Redesigning a minibinder against an alpha-L-rhamnosidase domain protein

A phenylalanine sits beside a tryptophan on a short helix of our target, an alpha-L-rhamnosidase C-terminal domain-containing protein from Bacteroides. Our 70-residue minibinder starts with two helices against this patch and one strand paired with a target strand. Every structure and binding outcome here is computed, not measured.

The target sequence: MHSSYLYIGTWFIEALGGIQRPEAGFKEFIIAPWINEKGPKQVRSHYNSMYGTIVSNWEVRDGKLDIEVVIPANTTALLKLPNVRLASVKEGGIGWKEAKGVRLESQQKDTVTFALEAGTYHFSAMMCFPHGEVRQAMIE

The starting binder: MKLFFRKGNRSVELDIDDEDAEDFLENLEERAYEFVERHGNEEMYEEFYKILEKLKKALKSGEKYPEFEL

Computed backbone of the complex, before any changes:
């Protein structure tokens, strides 16, 4: 049996808070919360890693995402924010371009990915959920 | 309603409006179908539906702080 026992129960936990590790023993990880228009409005999650506690606490209110993440010392993370407008993203109350320890890694289909150094971060962003009517026209 | 999930060194607490709970469960079921289809494992399908059944029972019972250990 292989160490990749990613049972579906584990998948639930990882999807909600988004804390994910690409491989065991690495000090680089991913935070990619699954945020749904008809899902939870607030999620608090943590993972006790060998480098310290990783935290992902998010809330959506009136279309605004607020998310606190804690990246332990001697680690780095990719933060993937689904369905946010990049121009609206702030960290610590200032625009993301001015924030220390934050670098834009990519932007694809309204998913914005930041590379984060160790630290505690408070992001906010306006969300842009897709309207569903267009997707039906492409399939059938 | 508030739900708490724990597995080993991980935990998640979520807060979902009662009016969204049914749609949330439907979304979870759809996502789990996608996950099972990608992996093609009947055992995972069975395990997933045990978890969903517990969630549905907690929703119907009105349990204030249901906890799940996965």
């Amino acid at each position: 049996m292989h160490s990749s026992y990613l049972y579906i129960g584990t998948w639930f936990i990882e999807a909600l808070g988004g804390i994910q590790r690409p491989e065991a023993g690495f000090k680089e990880f991913i935070i990619a919360p699954w945020i749904n228009e008809k899902g939870p409005k607030q999620v608090r999650s943590h993972y006790n890693s060998m480098y310290g506690t990783i935290v992902s606490n998010w809330e959506v209110r009136d279309g605004k995402l607020d998310i606190e993440v804690v990246i332990p010392a001697n680690t780095t993370a990719l933060l993937k924010l689904p369905n946010v407008r990049l121009a609206s993203v702030k960290e610590g109350g200032i625009g993301w371009k001015e924030a220390k320890g934050v670098r834009l890694e990519s932007q694809q289909k309204d998913t914005v990915t930041f590379a984060l150094e160790a630290g505690t971060y408070h992001f906010s962003a306006m969300m842009c959920f897709p309207h569903g009517e267009v997707r039906q026209a492409m399939i059938e | 309603m508030k739900l708490f999930f724990r597995k080993g060194n991980r935990s998640v607490e979520l807060d979902i409006d009662d009016e969204d709970a049914e749609d949330f469960l439907e979304n979870l079921e759809e996502r789990a179908y996608e996950f099972v289809e990608r992996h093609g494992n009947e055992e995972m399908y069975e395990e997933f539906y045990k978890i969903l059944e517990k969630l549905k029972k907690a929703l119907k019972s009105g349990e204030k702080y249901p906890e799940f250990e996965l």

Each round alters the template, meaning the best design so far. Swaps are always in the binder, and three-letter names such as Phe12 belong to the target unless marked otherwise.

The first swap is leucine 70 to tyrosine, at the binder's tail, where leucine touches Gly9 and Ile13. Should the variant keep, gain or lose binding? It is predicted to keep it, and the template stays. Tyrosine lies against Thr10 and Glu14 instead, perhaps an even trade.

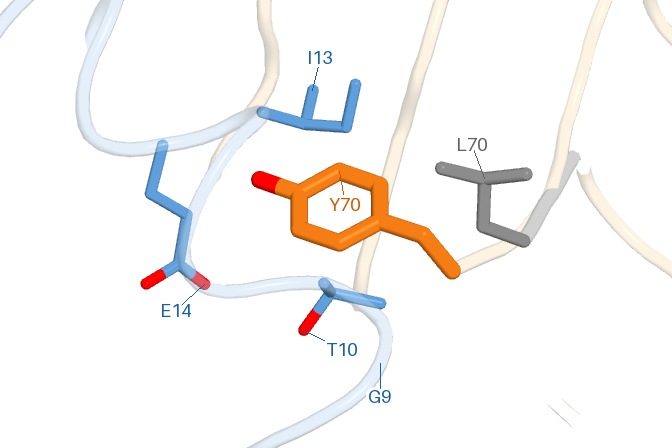
Leucine 70 to tyrosine, with the old side chain gray, the new one orange, and target Gly9, Thr10, Ile13 and Glu14 blue. Here and below, any dashes link polar atoms that lie close in one sampled model; the text counts only contacts that most of the models share.

Next come arginine 10 to asparagine and phenylalanine 24 to lysine. The arginine, on strand 2, touches Ile13 and Tyr47 and forms a salt bridge with Glu14. The phenylalanine, on helix 1, covers Leu16, Gly39 and Pro40. What would you expect? Expect weaker binding. The variant cannot be placed reliably, so its contacts are unknown. Losing the salt bridge or putting charge on a nonpolar patch could each be responsible.

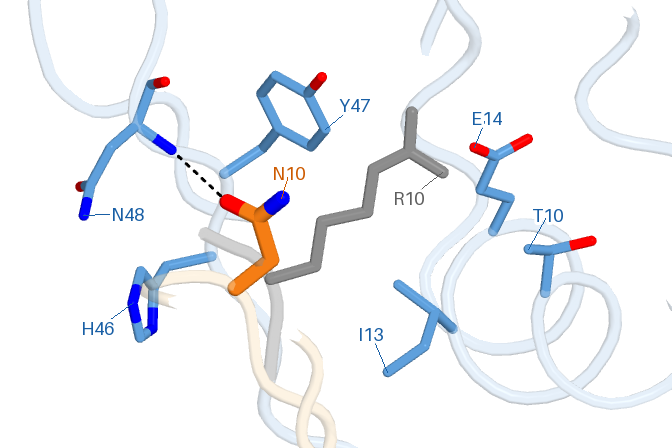
Arginine 10 to asparagine, with target Ile13, Glu14 and Tyr47.

Valine 36, on helix 1, only grazes Ile8. Does valine 36 to isoleucine weaken binding? No, predicted binding looks unaffected, and the swap is not kept. The extra carbon reaches Ile8, but binder Phe5 leaves Ile13, possibly cancelling the benefit.

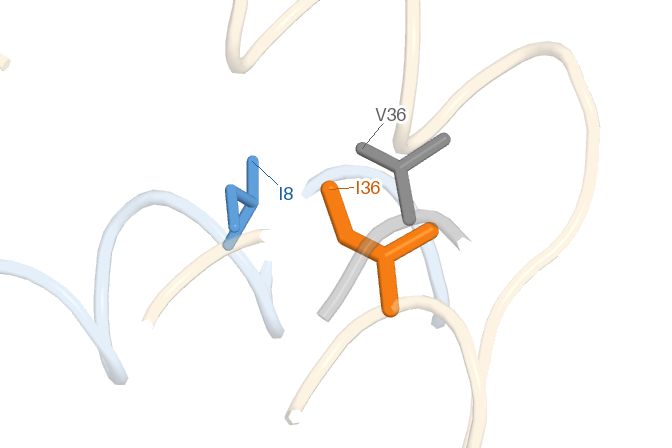
Valine 36 to isoleucine, with target Ile8.

This round pairs phenylalanine 5 to leucine, on strand 1, with leucine 28 to phenylalanine, on helix 1. The original phenylalanine touches Ile13, and the original leucine meets Phe12 and Trp34. Is the variant at least as good as the template? Yes, it is predicted to match it, though it does not replace it. Position 5 adds Phe12 while position 28 gives up Trp34, so the nonpolar contact seems merely redistributed.

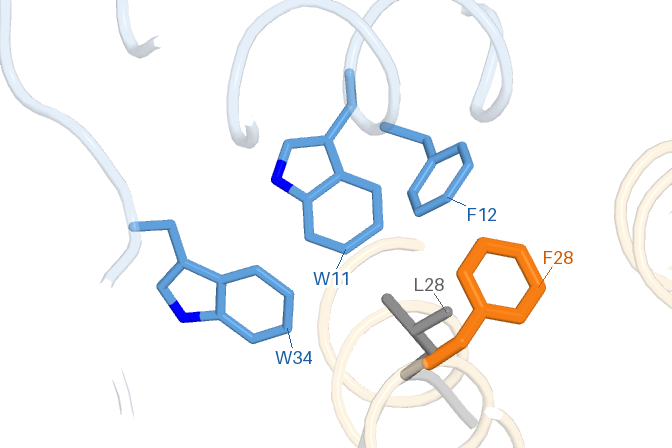
Leucine 28 to phenylalanine, with target Trp11, Phe12 and Trp34.

Leucine 14, on strand 2, rests against Leu16 and Pro40. What should leucine 14 to glutamate do to binding, if anything? Weaken it, the prediction says. No dependable arrangement of the complex emerges, but a carboxylate would probably shed water here without finding a polar partner.

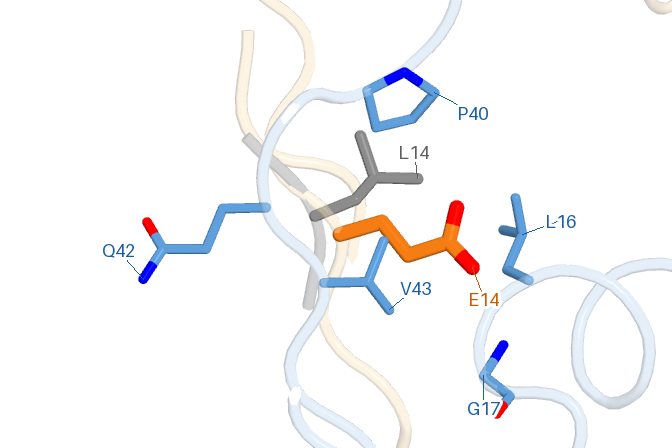
Leucine 14 to glutamate, laid onto the earlier design's pose, with target Leu16, Pro40 and Val43.

Now take arginine 10 to histidine with phenylalanine 24 to tryptophan. The arginine contacts Ile13, Glu14 and Tyr47, and the phenylalanine contacts Leu16, Gly39 and Pro40. Should we expect the binder to improve? Yes, a large improvement is predicted, and this becomes the template. Histidine gives up the salt bridge but keeps all three neighbours and adds Ile19. Tryptophan lies over Gly39 and Pro40, while binder Lys7 gains Ile13 and binder Leu70 gains Phe12. Flat rings may suit both spots, particularly where glycine leaves the backbone accessible, but neither swap can be credited alone.

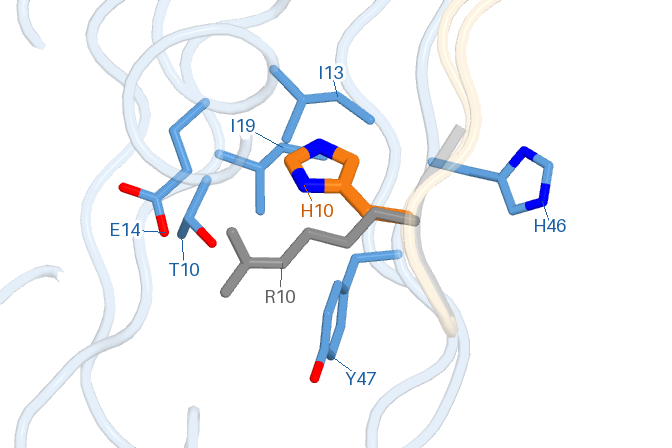
Arginine 10 to histidine, with target Ile13, Glu14, Ile19 and Tyr47.

Glutamate 47, on helix 2, leans on Ile8. Does glutamate 47 to glutamine keep, gain or lose binding? It is predicted to gain, and the swap joins the template. Glutamine touches Tyr7 and hydrogen-bonds to the Ile8 backbone, and binder Lys7 gains a hydrogen bond to Thr10. The likely advantage is that a neutral amide is easier to bury and can donate hydrogen bonds as well as accept them.

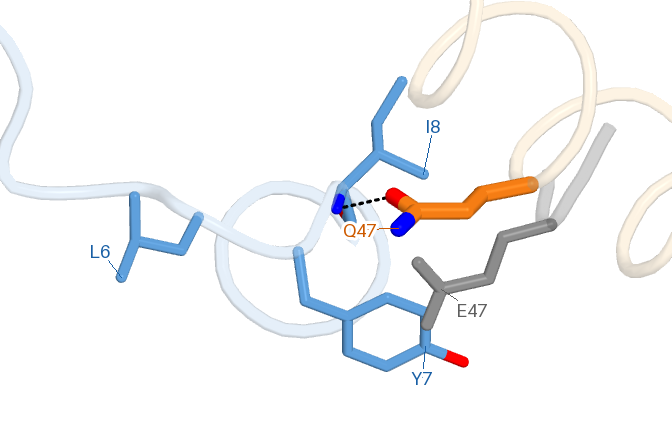
Glutamate 47 to glutamine, with target Leu6, Tyr7 and Ile8.

Alanine 32, on helix 1, sits against Trp11. What would you expect from alanine 32 to tryptophan? Expect weaker binding. The ring reaches both Trp11 and Phe12, but binder Lys7 loses Tyr7 and its bond to Thr10, and binder Phe35 loses Tyr5. The bulk may push other parts of the interface out of place.

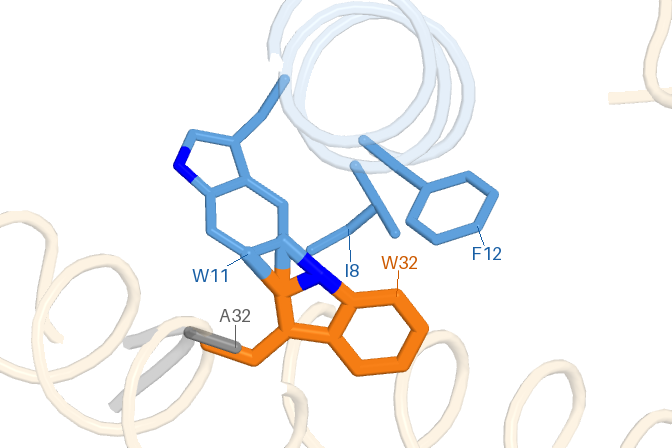
Alanine 32 to tryptophan, with target Ile8, Trp11 and Phe12.

Leucine 52, on helix 2, has no consistent contact with the target. Does leucine 52 to methionine weaken binding? No, it strengthens predicted binding and enters the template. Methionine reaches Phe12, probably because it is longer and more flexible. Binder Val12 also gains Gly17, and binder Asp23 forms a salt bridge with Lys38.

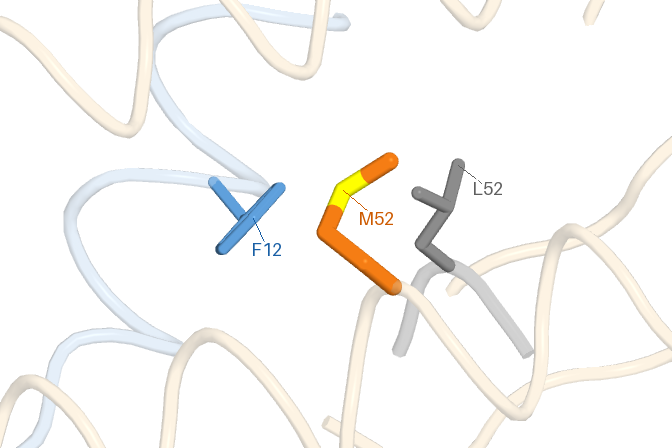
Leucine 52 to methionine, with target Phe12.

In this template, leucine 28 nestles among Phe12, Leu16 and Trp34. Does leucine 28 to aspartate give a binder at least as good? No, it is predicted to fall far short. Aspartate makes no lasting target contact, and binder Lys7 loses Gly9 and Ile13. A short, charged side chain presumably cannot fill this oily hollow.

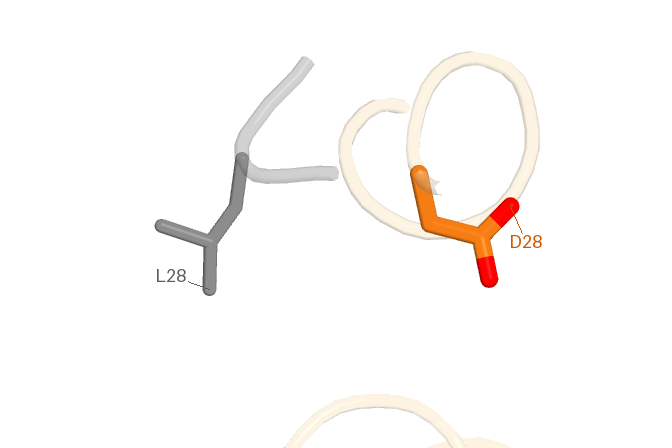
Leucine 28 to aspartate, with the old binder laid onto the new pose.

The next round combines asparagine 9 to tyrosine with leucine 28 to methionine. The asparagine, in a loop, touches Tyr47 and hydrogen-bonds to Asn48, while the leucine meets Phe12, Leu16 and Trp34. What should the pair do to binding? The prediction is that they weaken it. Tyrosine keeps the bond between backbones but loses the side-chain bond to the Asn48 backbone. Methionine trades Leu16 for Trp11. Either change could carry the cost.

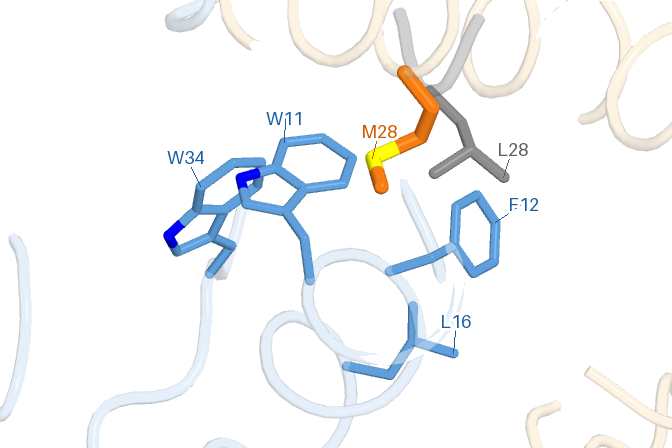
Leucine 28 to methionine, with target Trp11, Phe12, Leu16 and Trp34.

Leucine 70 now touches Gly9, Phe12 and Ile13. If we introduce leucine 70 to asparagine, should the binder improve? No, expect a large decline. Asparagine leaves all three for Tyr7. Since tyrosine is tolerated in the starting design, the tail may need a sizeable, mostly nonpolar side chain more than leucine specifically.

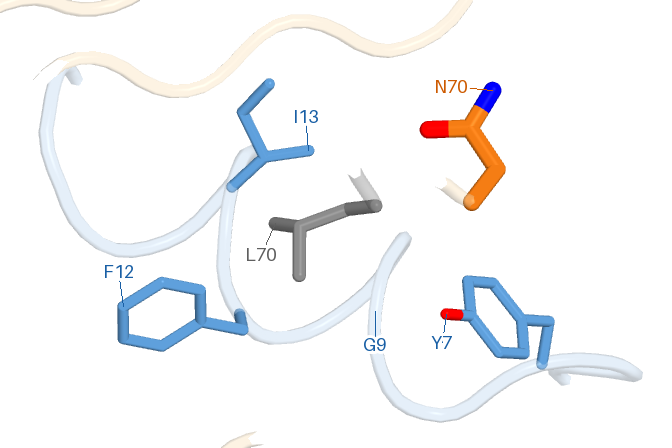
Leucine 70 to asparagine, with target Tyr7, Gly9, Phe12 and Ile13.

On helix 1, leucine 28 to phenylalanine returns alongside arginine 31 to glutamine. The leucine contacts Phe12, Leu16 and Trp34, and the arginine lies against Trp11 and Trp34. Is binding kept, gained or lost? It is predicted to hold, and the template stays. Phenylalanine retains leucine's partners and adds Trp11, while glutamine turns to Met138. One swap may be compensating for the other.

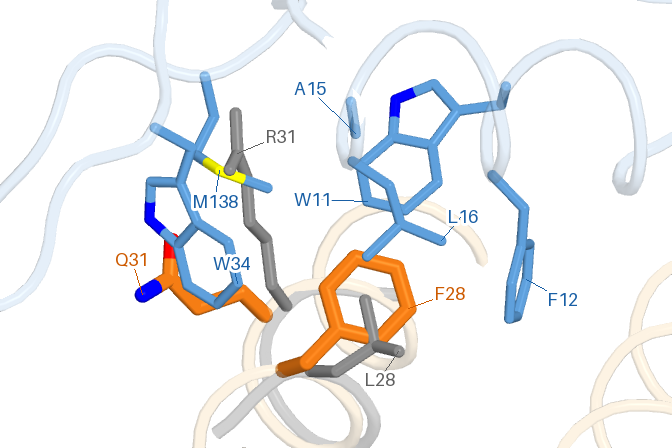
Leucine 28 to phenylalanine and arginine 31 to glutamine, with target Trp11, Phe12, Leu16, Trp34 and Met138.

Aspartate 20, on helix 1, touches Lys38 and forms a salt bridge with Lys41. What would you expect from aspartate 20 to histidine? Expect roughly unchanged binding, so the swap is not kept. Histidine stays against Lys38 without the bridge, suggesting that this charge pair contributes little.

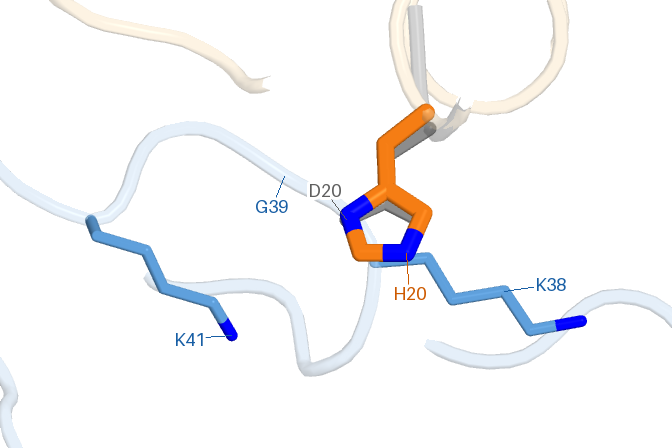
Aspartate 20 to histidine, with target Lys38, Gly39 and Lys41.

Arginine 31 still lies against Trp11 and Trp34. Does arginine 31 to histidine weaken binding? Yes, it is predicted to. Histidine keeps both tryptophans and adds Gln136, so its own contacts do not explain the decline. Losses elsewhere, including binder Trp24 leaving Leu16, may matter.

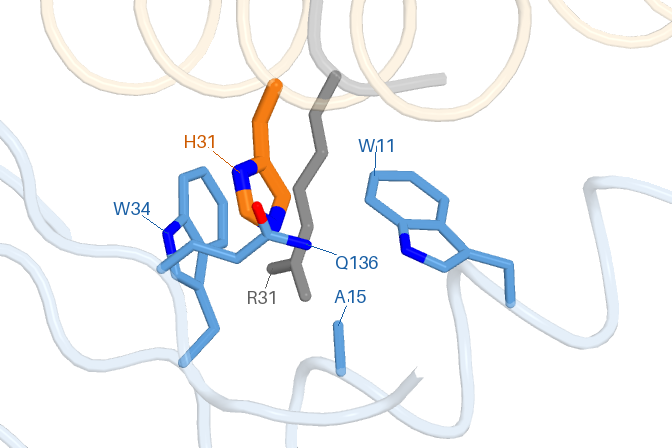
Arginine 31 to histidine, with target Trp11, Ala15, Trp34 and Gln136.

Leucine 28 to alanine changes the side chain facing Phe12, Leu16 and Trp34. Does this variant clear the template's bar? No, its predicted binding falls far short. Alanine reaches only Trp34. It adds no charge, so lost nonpolar bulk is the likely cause.

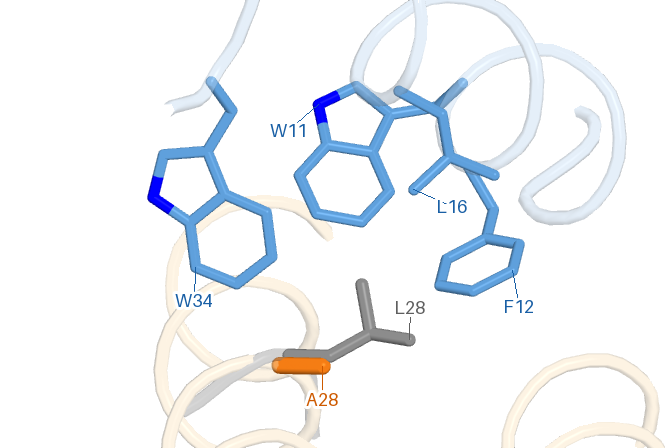
Leucine 28 to alanine, with target Trp11, Phe12, Leu16 and Trp34.

The best design overall carries arginine 10 to histidine, phenylalanine 24 to tryptophan, glutamate 47 to glutamine and leucine 52 to methionine. It is predicted to bind far better than the start, with a confidently modelled interface.

Its sequence: MKLFFRKGNHSVELDIDDEDAEDWLENLEERAYEFVERHGNEEMYEQFYKIMEKLKKALKSGEKYPEFEL

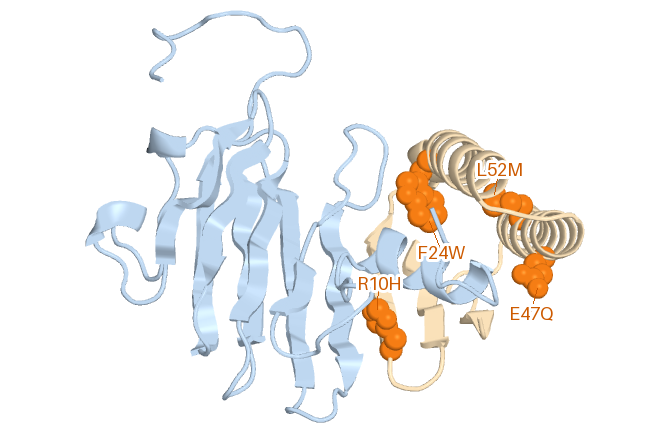
The final complex, with the target pale blue, the binder pale orange and the side chains that differ from the start as orange spheres.

For this target, the predictions favor a paired strand beside a nonpolar cluster. Binder positions 9, 11, 13 and 15 make backbone hydrogen bonds along the stretch from Lys41 to Asn48, while binder Leu28, Phe48, Met52 and Leu70 gather around Phe12. Positions 28 and 70 do best with substantial hydrophobic side chains, 52 with methionine's reach, and 47 with a neutral amide near the Ile8 backbone. Histidine at 10 and tryptophan at 24 are favored as a pair.

The predictions also favor keeping leucine at 14, alanine at 32 and, with leucine at 28, arginine over histidine at 31. They argue against acidic residues at 14 or 28, a tiny side chain at 28, a small polar one at 70 and a bulky ring at 32.